Interviewer: What surface of the target does this binder cover?

Designer: A largely hydrophobic stretch of helices and neighbouring loops on a polymerase beta nucleotidyltransferase domain-containing protein from the Parcubacteria group. All structures and outcomes here are computed, and none has been checked experimentally.

Interviewer: The target sequence is: MSSIQQKKLPEQELQRLGVDAVYLFGSQAEGVAGEASDIDVGILLKTPIPKPESVTSIYHALFNILSDSFDMSNFRTIDIVFLDRAPLELCFDVIQHGIVLYESSQTIRTEFEERVAALYRDFQPILKQFNEAVLEKI

The starting minibinder, 65 residues long, is: DDWIYYILKQMLKQPLSKLKEFAKKHPEKKEKVDEIEEEVEELIKDIKDREDVKRALRKMIKILQ

The predicted pose of the binder on its target:
Amino acid sequence: MSSIQQKKLPEQELQRLGVDAVYLFGSQAEGVAGEASDIDVGILLKTPIPKPESVTSIYHALFNILSDSFDMSNFRTIDIVFLDRAPLELCFDVIQHGIVLYESSQTIRTEFEERVAALYRDFQPILKQFNEAVLEKI
Amino acid sequence: DDWIYYILKQMLKQPLSKLKEFAKKHPEKKEKVDEIEEEVEELIKDIKDREDVKRALRKMIKILQ
Repeated sequence: MSSIQQKKLPEQELQRLGVDAVYLFGSQAEGVAGEASDIDVGILLKTPIPKPESVTSIYHALFNILSDSFDMSNFRTIDIVFLDRAPLELCFDVIQHGIVLYESSQTIRTEFEERVAALYRDFQPILKQFNEAVLEKI
Repeated sequence: DDWIYYILKQMLKQPLSKLKEFAKKHPEKKEKVDEIEEEVEELIKDIKDREDVKRALRKMIKILQ
């Protein structure tokens, strides 16, 4: 398994953009990526994006930073997920199995991860019950 | 915290969407589904307690049973 990261992320630029954490997740982080596997990146922002249309400028800045830092050969694409707008199950997967590529503060990142885990533990049983009930009625 | 609030809203919206699809195939449940939809729409405007989200989810589960 080889790293697809060719150089370190620019920490000062990420700080300027208000990024508190960058995670690599999915197949690249789990060591099962093929040659054309997408690069899945999770982003924790200091200030959550209130509306989707406000995301355009920071998305482009992040895409440029990430594409400059990763091996983009083999028609790879970068899928950026903003964790403040992602489904809870995905946030939990990212914090459990992802690789931290950047953090502004270990305290900020670990507090976020603790909140995600606590929320997931609190709601997973009732959400599982709902999903099972729906499947029984198909 | 804005992200907790957003996540709590999604935990109501996704199940409600599935419950509305269920109601299309079970018209005898439509009135109860319309009632919970109205309750969720009001709750989403100002979620003050995660227990209110759980209570709404439990009502949705009962409708399926």

How do they meet?

Designer: Through the binder's first and third helices. Leu44, Pro48 and residues numbered above 65 are the target's; all others I name are the binder's.

Interviewer: Is p.Leu8Glu + p.Lys18Arg + p.His26Tyr predicted to bind better or worse than the starting design?

Designer: In the first helix, Leu8 touches Phe123, while Lys18 meets Phe130 and hydrogen-bonds to Asn131. Loop residue His26 grazes Lys137. Predicted binding is worse, so the start remains the running best. The binder shifts: Glu8 meets Leu119, Arg18 pairs with Glu89, and Tyr26 reaches Leu135. Placing glutamate against a hydrophobic surface may be costly.

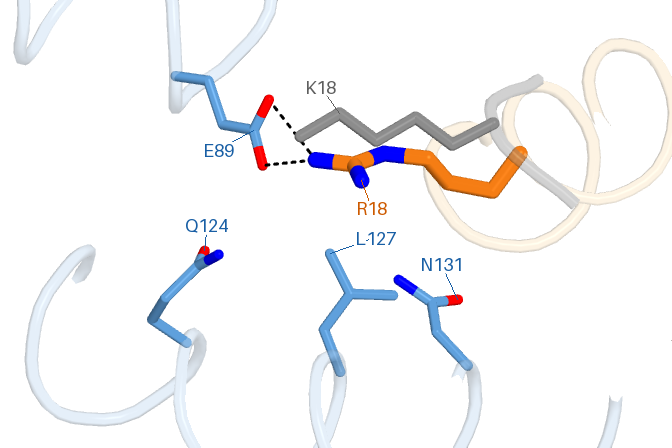
The p.Lys18Arg site near target Glu89 and Asn131, with the old binder overlaid on the new pose, the old side chain gray, the new orange and target residues blue. These views use one predicted model apiece and draw its polar contacts as dashes; the discussion ignores those that don't recur across predictions.

Interviewer: What's the computed binding outcome of p.Tyr6Ala?

Designer: Tyr6, in the first helix, rests on Arg85. No meaningful shift is predicted. Alanine sits by Pro48 and Asp84 while Gln10 takes over at Arg85, suggesting the ring is dispensable.

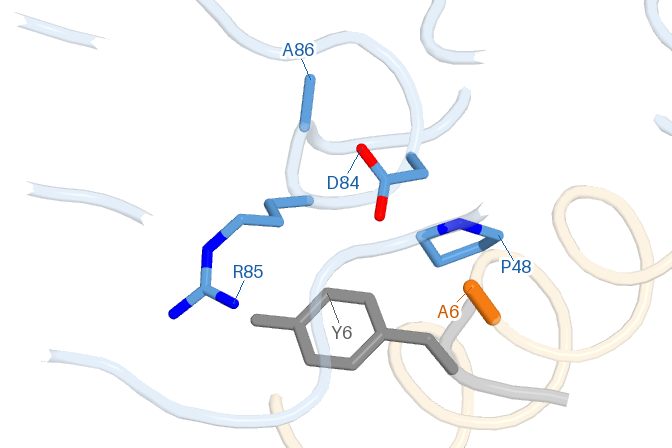
The p.Tyr6Ala site with target Pro48, Asp84 and Arg85.

Interviewer: Following p.Arg58Gln, how does the binder compare with the running best?

Designer: Arg58, in the third helix, leans on Ile126. The mutant is predicted to bind comparably. Glutamine keeps that contact, so the charge seems unnecessary.

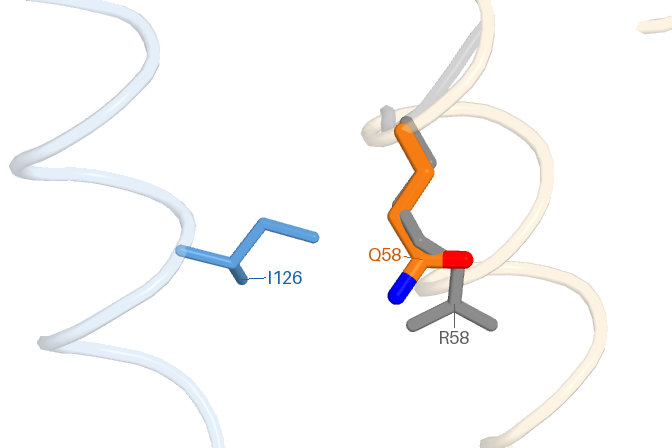
The p.Arg58Gln site beside target Ile126.

Interviewer: With p.Tyr6Trp + p.Val53Tyr + p.Gln65Glu, would modelled binding suffer?

Designer: Tyr6 touches Arg85, third-helix Val53 touches Phe123, and terminal Gln65 brushes Lys137. Yes, predicted binding suffers. Trp6 moves to Pro48 and Asp84, while the others keep their partners. These contacts don't explain the loss.

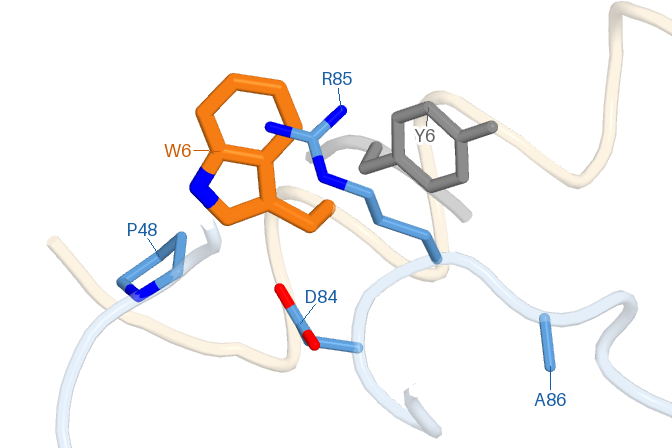
The p.Tyr6Trp site with target Pro48, Asp84 and Arg85.

Interviewer: Does p.Leu64Ile tighten or loosen the modelled complex?

Designer: Leu64 ends the third helix against Phe130, Ala133 and Val134, with a backbone hydrogen bond to Lys137. Modelled binding is essentially unchanged. Isoleucine loses that bond but touches the same residues, probably preserving the hydrophobic fit.

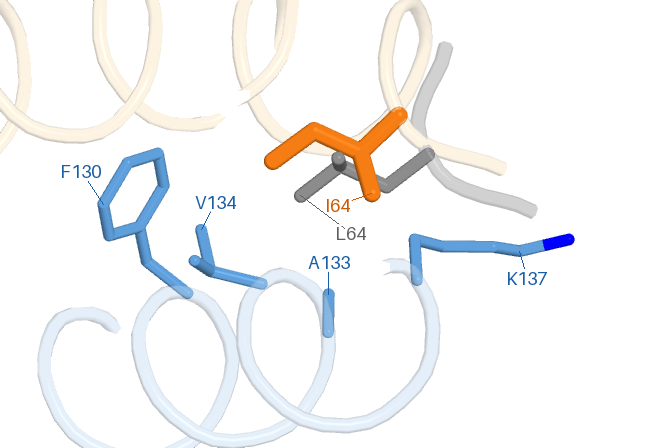
The p.Leu64Ile site with target Phe130, Ala133, Val134 and Lys137.

Interviewer: Tell me if p.Asp2Pro + p.Trp3Ile + p.Pro15Tyr compromises computed binding.

Designer: Along the first helix, Asp2 touches Pro48; Trp3 covers Asp84, Phe112, Arg115 and Val116; and Pro15 meets Phe130. Predicted binding strengthens, and this mutant becomes the running best. Pro2 has no lasting contact, and Ile3 nestles against Pro48, Asp84 and Phe112. Tyr15 lies on Leu127 and Phe130 and hydrogen-bonds to Glu89 and Asn131. A ring with a polar tip plausibly suits that mixed surface, though this mutant cannot separate the edits' contributions.

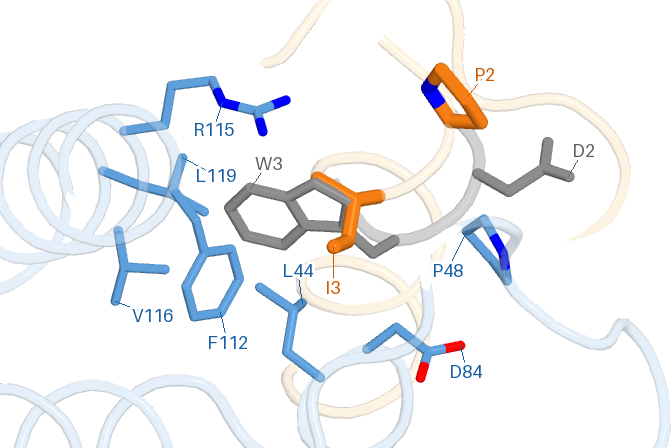
The p.Trp3Ile + p.Asp2Pro sites with target Pro48, Asp84 and Phe112.

Interviewer: I'm considering ordering p.Leu57Trp. Is it expected to bind better or worse than the running best?

Designer: Leu57, in the third helix, sits among Phe123, Ile126 and Leu127. Predicted binding is far worse. Tryptophan trades Phe123 for Phe130, suggesting that its broad, rigid ring cannot settle where leucine fits.

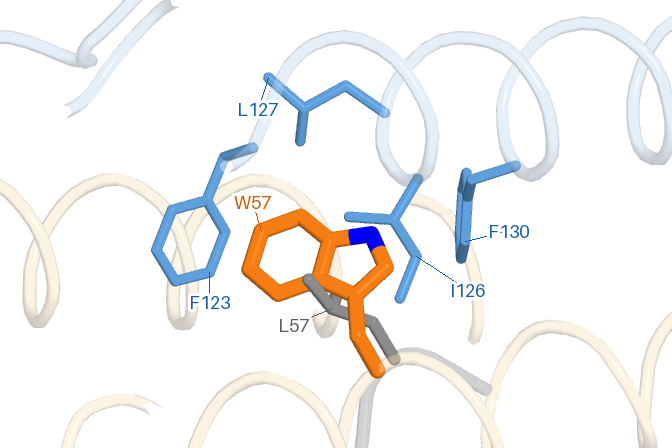
The p.Leu57Trp site with target Phe123, Ile126, Leu127 and Phe130.

Interviewer: What comes of p.Met11Lys + p.Tyr15Trp + p.Arg50Met?

Designer: First-helix Met11 touches Leu88, Phe123 and Leu127; Tyr15 bonds to Glu89 and Asn131; third-helix Arg50 forms a salt bridge with Asp122. A large reduction in binding is predicted. Lys11 finds no stable partner, Trp15 lacks the hydrogen bonds, and Met50 keeps only Phe123. Lost hydrophobic and polar interactions may both contribute.

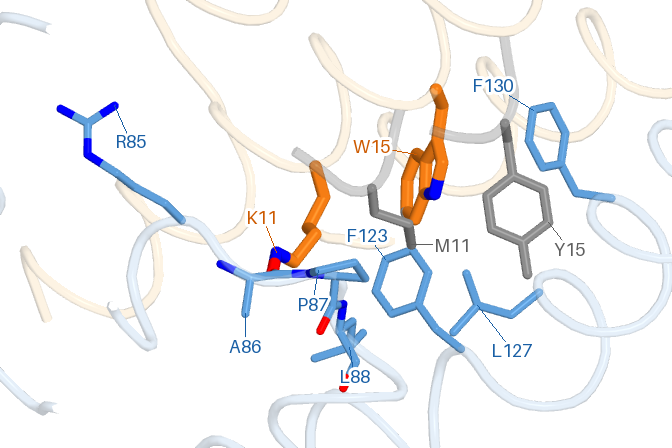
The p.Tyr15Trp + p.Met11Lys sites with target Leu88, Phe123, Leu127 and Phe130.

Interviewer: How does p.Tyr15Trp + p.Val53Ile + p.Met60Leu compare with the running best?

Designer: Tyr15 links Glu89 and Asn131, Val53 touches Phe123, and third-helix Met60 touches Phe130. The mutant is expected to bind far worse. Ile53 and Leu60 keep their partners, but Trp15 makes no hydrogen bonds to the target, and Lys18 loses its bond to Asn131. That casts suspicion on tryptophan without isolating it.

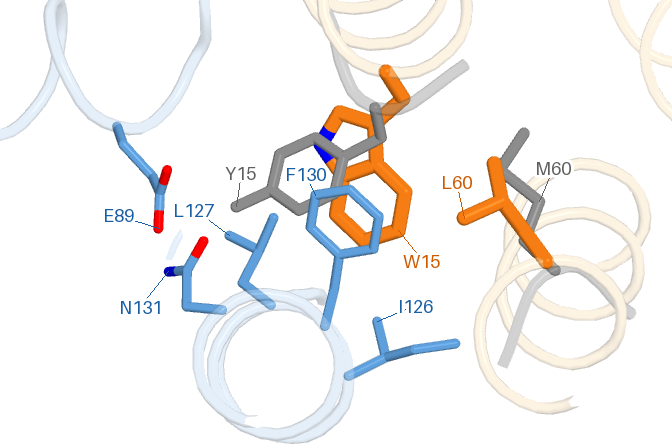
The p.Tyr15Trp + p.Met60Leu sites with target Glu89, Phe130 and Asn131.

Interviewer: Would predicted binding suffer with p.Ile3Phe + p.Tyr15Pro + p.Gln65Asn?

Designer: Ile3 touches Pro48, Asp84 and Phe112, Tyr15 bonds to Glu89 and Asn131, and Gln65 skims Lys137. Yes, computed binding drops. Phe3 additionally reaches Leu44 and Leu83, Asn65 stays peripheral, and Pro15 holds only Phe130. The extra packing apparently cannot make up for losing tyrosine.

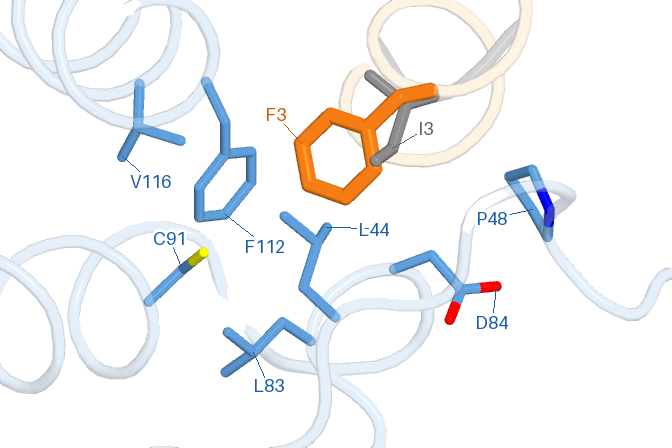
The p.Ile3Phe site with target Leu44, Pro48, Leu83 and Phe112.

Interviewer: In the model, does p.Gln10Thr tighten or loosen the complex?

Designer: First-helix Gln10 lies along Arg85 and Ala86, hydrogen-bonding to the Arg85 backbone. Modelled binding stays about the same. Threonine merely touches Arg85, so that bond seems to add little.

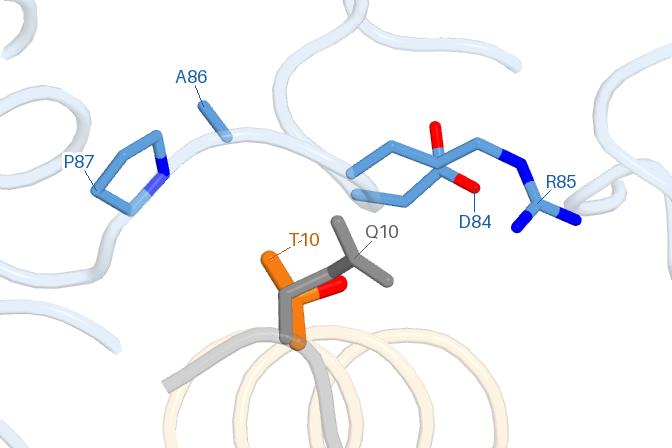
The p.Gln10Thr site beside target Arg85 and Ala86.

Interviewer: Tell me whether p.Met60Lys compromises modelled binding.

Designer: Met60 rests against Phe130. Yes, predicted binding is severely compromised. Lysine makes no lasting contact, and Tyr15 loses Leu127 and its hydrogen bonds. A charge here probably unsettles the packing that both helices share around Phe130.

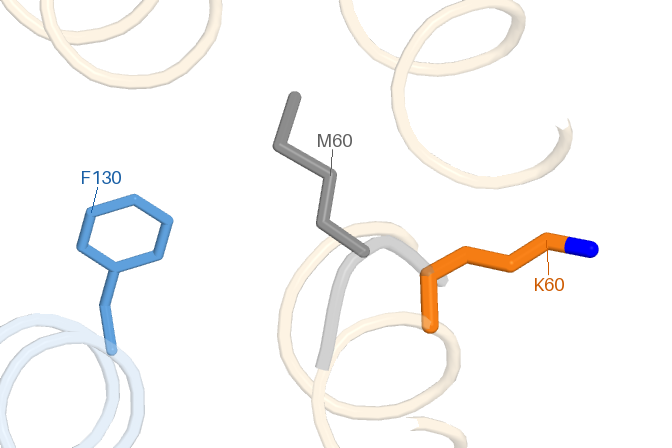
The p.Met60Lys site beside target Phe130.

Interviewer: Is p.Met11Val + p.Gln14Met + p.Lys18Asp better or worse than the running best?

Designer: Along the first helix, Met11 spans Leu88, Phe123 and Leu127, Gln14 touches Pro87, and Lys18 bonds to Asn131. Predicted binding is worse. Val11 reaches only Leu88, Met14 keeps Pro87, and Asp18 touches Phe130 without bonding to Asn131. Shorter reach at binder positions 11 and 18 may be responsible.

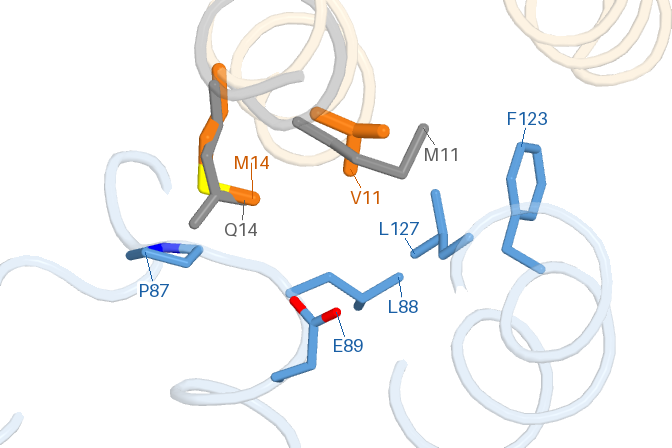
The p.Met11Val + p.Gln14Met sites with target Pro87, Leu88, Phe123 and Leu127.

Interviewer: What's the computed binding outcome of p.Leu64Trp?

Designer: Leu64 covers Phe130, Ala133 and Val134. The prediction is a reduction. Tryptophan keeps these and adds Lys137, as the tolerated isoleucine does, so the contacts alone don't explain it. Bulk is a possible cause.

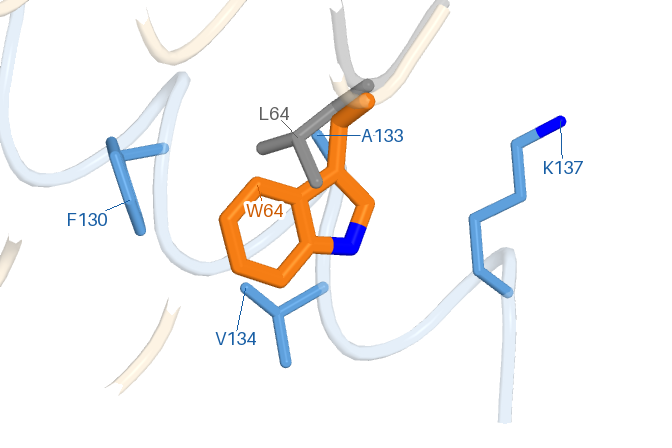
The p.Leu64Trp site with target Phe130, Ala133, Val134 and Lys137.

Interviewer: Following p.Tyr15Arg, how does the binder compare?

Designer: Tyr15 lies on Leu127 and Phe130 while bonding to Glu89 and Asn131. The mutant is predicted to bind worse. Arginine keeps Phe130 and forms a salt bridge with Glu89, but loses Leu127 and Asn131. This lone edit suggests that charge pairing cannot replace tyrosine's ring and hydroxyl.

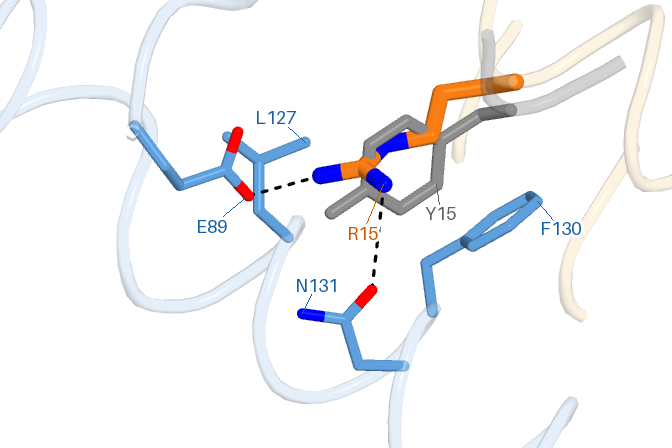
The p.Tyr15Arg site with target Glu89, Leu127, Phe130 and Asn131.

Interviewer: If p.Asp1Glu + p.Ile7Trp + p.Arg50Tyr were made, would predicted binding suffer?

Designer: Terminal Asp1 pairs with Arg115, first-helix Ile7 touches Leu88 and Cys91, and Arg50 pairs with Asp122. Yes, it is expected to suffer. Glu1 keeps its salt bridge. Trp7 adds Phe112, Val116, Leu119 and a hydrogen bond to the Ala86 backbone, but Gln10 loses its packing on that loop and Tyr50 loses Asp122. Crowding or the missing charge pair may outweigh the gains.

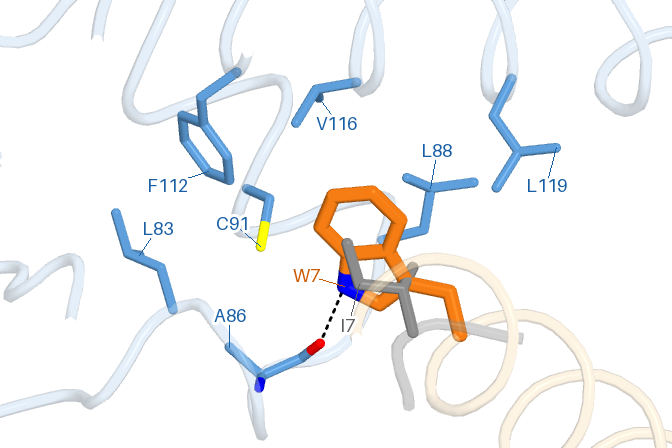
The p.Ile7Trp site with target Ala86, Leu88, Cys91 and Phe112.

Interviewer: Does p.Ile7Thr + p.Lys54Glu + p.Leu57Tyr tighten or loosen the predicted complex?

Designer: Ile7 touches Leu88 and Cys91, third-helix Lys54 pairs with Asp122, and Leu57 meets Phe123, Ile126 and Leu127. The modelled complex loosens greatly. Thr7 loses Cys91, Glu54 loses the salt bridge, and Tyr57 keeps leucine's neighbours. Added polarity, charge reversal and bulk could each contribute.

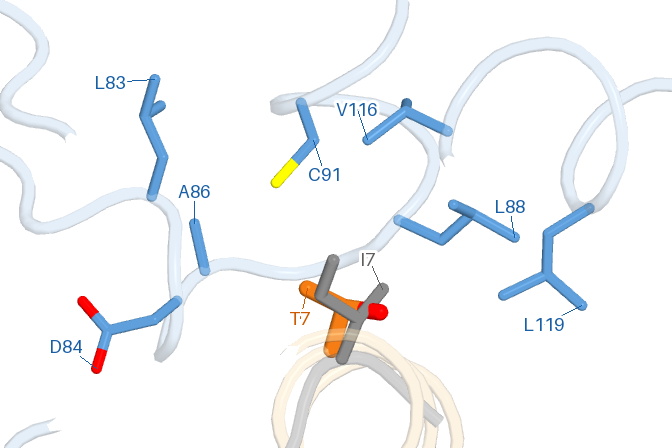
The p.Ile7Thr site with target Leu88 and Cys91.

Interviewer: Tell me if p.Ile4Tyr compromises computed binding.

Designer: Ile4, early in the first helix, touches Arg115 and Leu119. The edit strengthens predicted binding and joins the running best. Tyrosine lies against Phe112 and Arg115, although Asp1 loses its salt bridge. An aromatic ring probably suits both the neighbouring phenyl ring and arginine's flat, charged end.

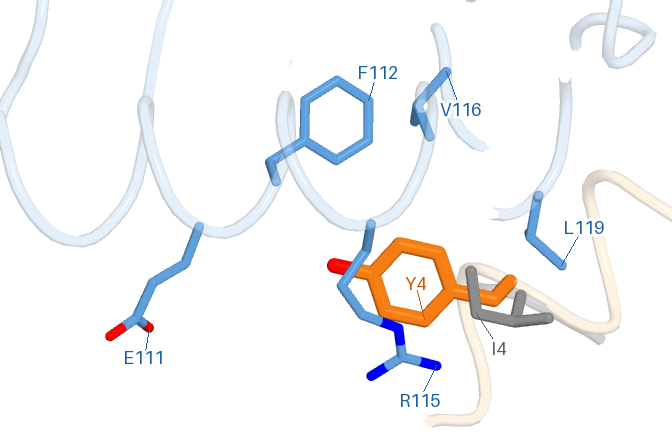
The p.Ile4Tyr site with target Phe112, Arg115 and Leu119.

Interviewer: If I order p.Tyr6Ala + p.Ile36Met + p.Leu64Ile, should I expect better or worse binding?

Designer: Tyr6 touches Pro48, second-helix Ile36 has no regular target partner, and Leu64 covers Phe130, Ala133 and Val134. Predicted binding is about the same, so the running best stands. Ala6 grazes Asp84, Met36 stays off the interface, and Ile64 keeps leucine's partners, apparently leaving the important packing intact.

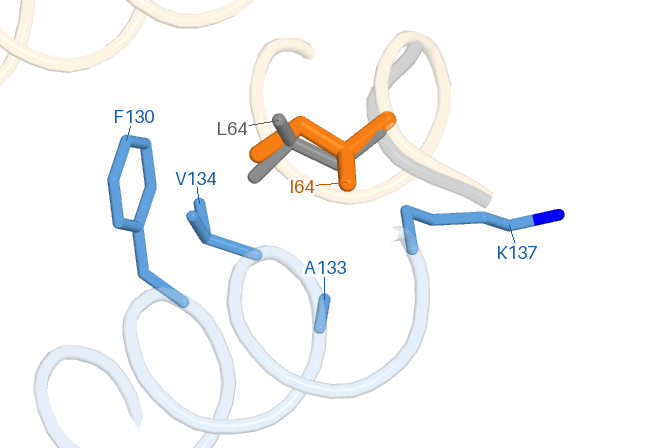
The p.Leu64Ile site with target Phe130, Ala133 and Val134.

Interviewer: Which design is best overall?

Designer: The one carrying p.Asp2Pro + p.Trp3Ile + p.Ile4Tyr + p.Pro15Tyr, predicted to bind far better than the start, with a confidently modelled interface. Its sequence is: DPIYYYILKQMLKQYLSKLKEFAKKHPEKKEKVDEIEEEVEELIKDIKDREDVKRALRKMIKILQ

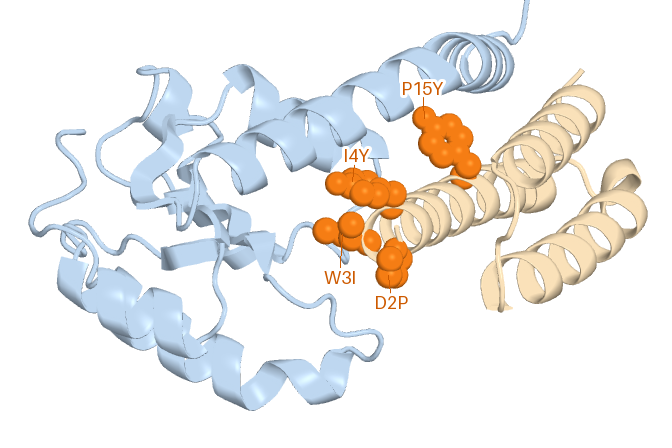
The whole final complex, target pale blue and binder pale orange, with side chains that differ from the start as orange spheres.

Interviewer: What does this target want from a binder?

Designer: The predictions favor tyrosine at binder position 4, against Phe112 and Arg115, and at 15, where it combines hydrophobic packing with hydrogen bonds to Glu89 and Asn131. They also favor medium-sized hydrophobic side chains along the target helix from Phe123 to Val134: Leu57, Met60, and leucine or isoleucine at 64. Single edits support each preference.

Combined edits suggest, less firmly, keeping hydrophobic Ile7 and Met11 against Leu88, Lys18 near Asn131, and positive Arg50 and Lys54 facing Asp122. Binder positions 6, 10 and 58 tolerate the smaller residues tried.

The predictions argue against tryptophan at 57 or 64, lysine at 60, and replacing Tyr15. They favor side chains that match the local shape and chemistry over those that simply touch more of the target.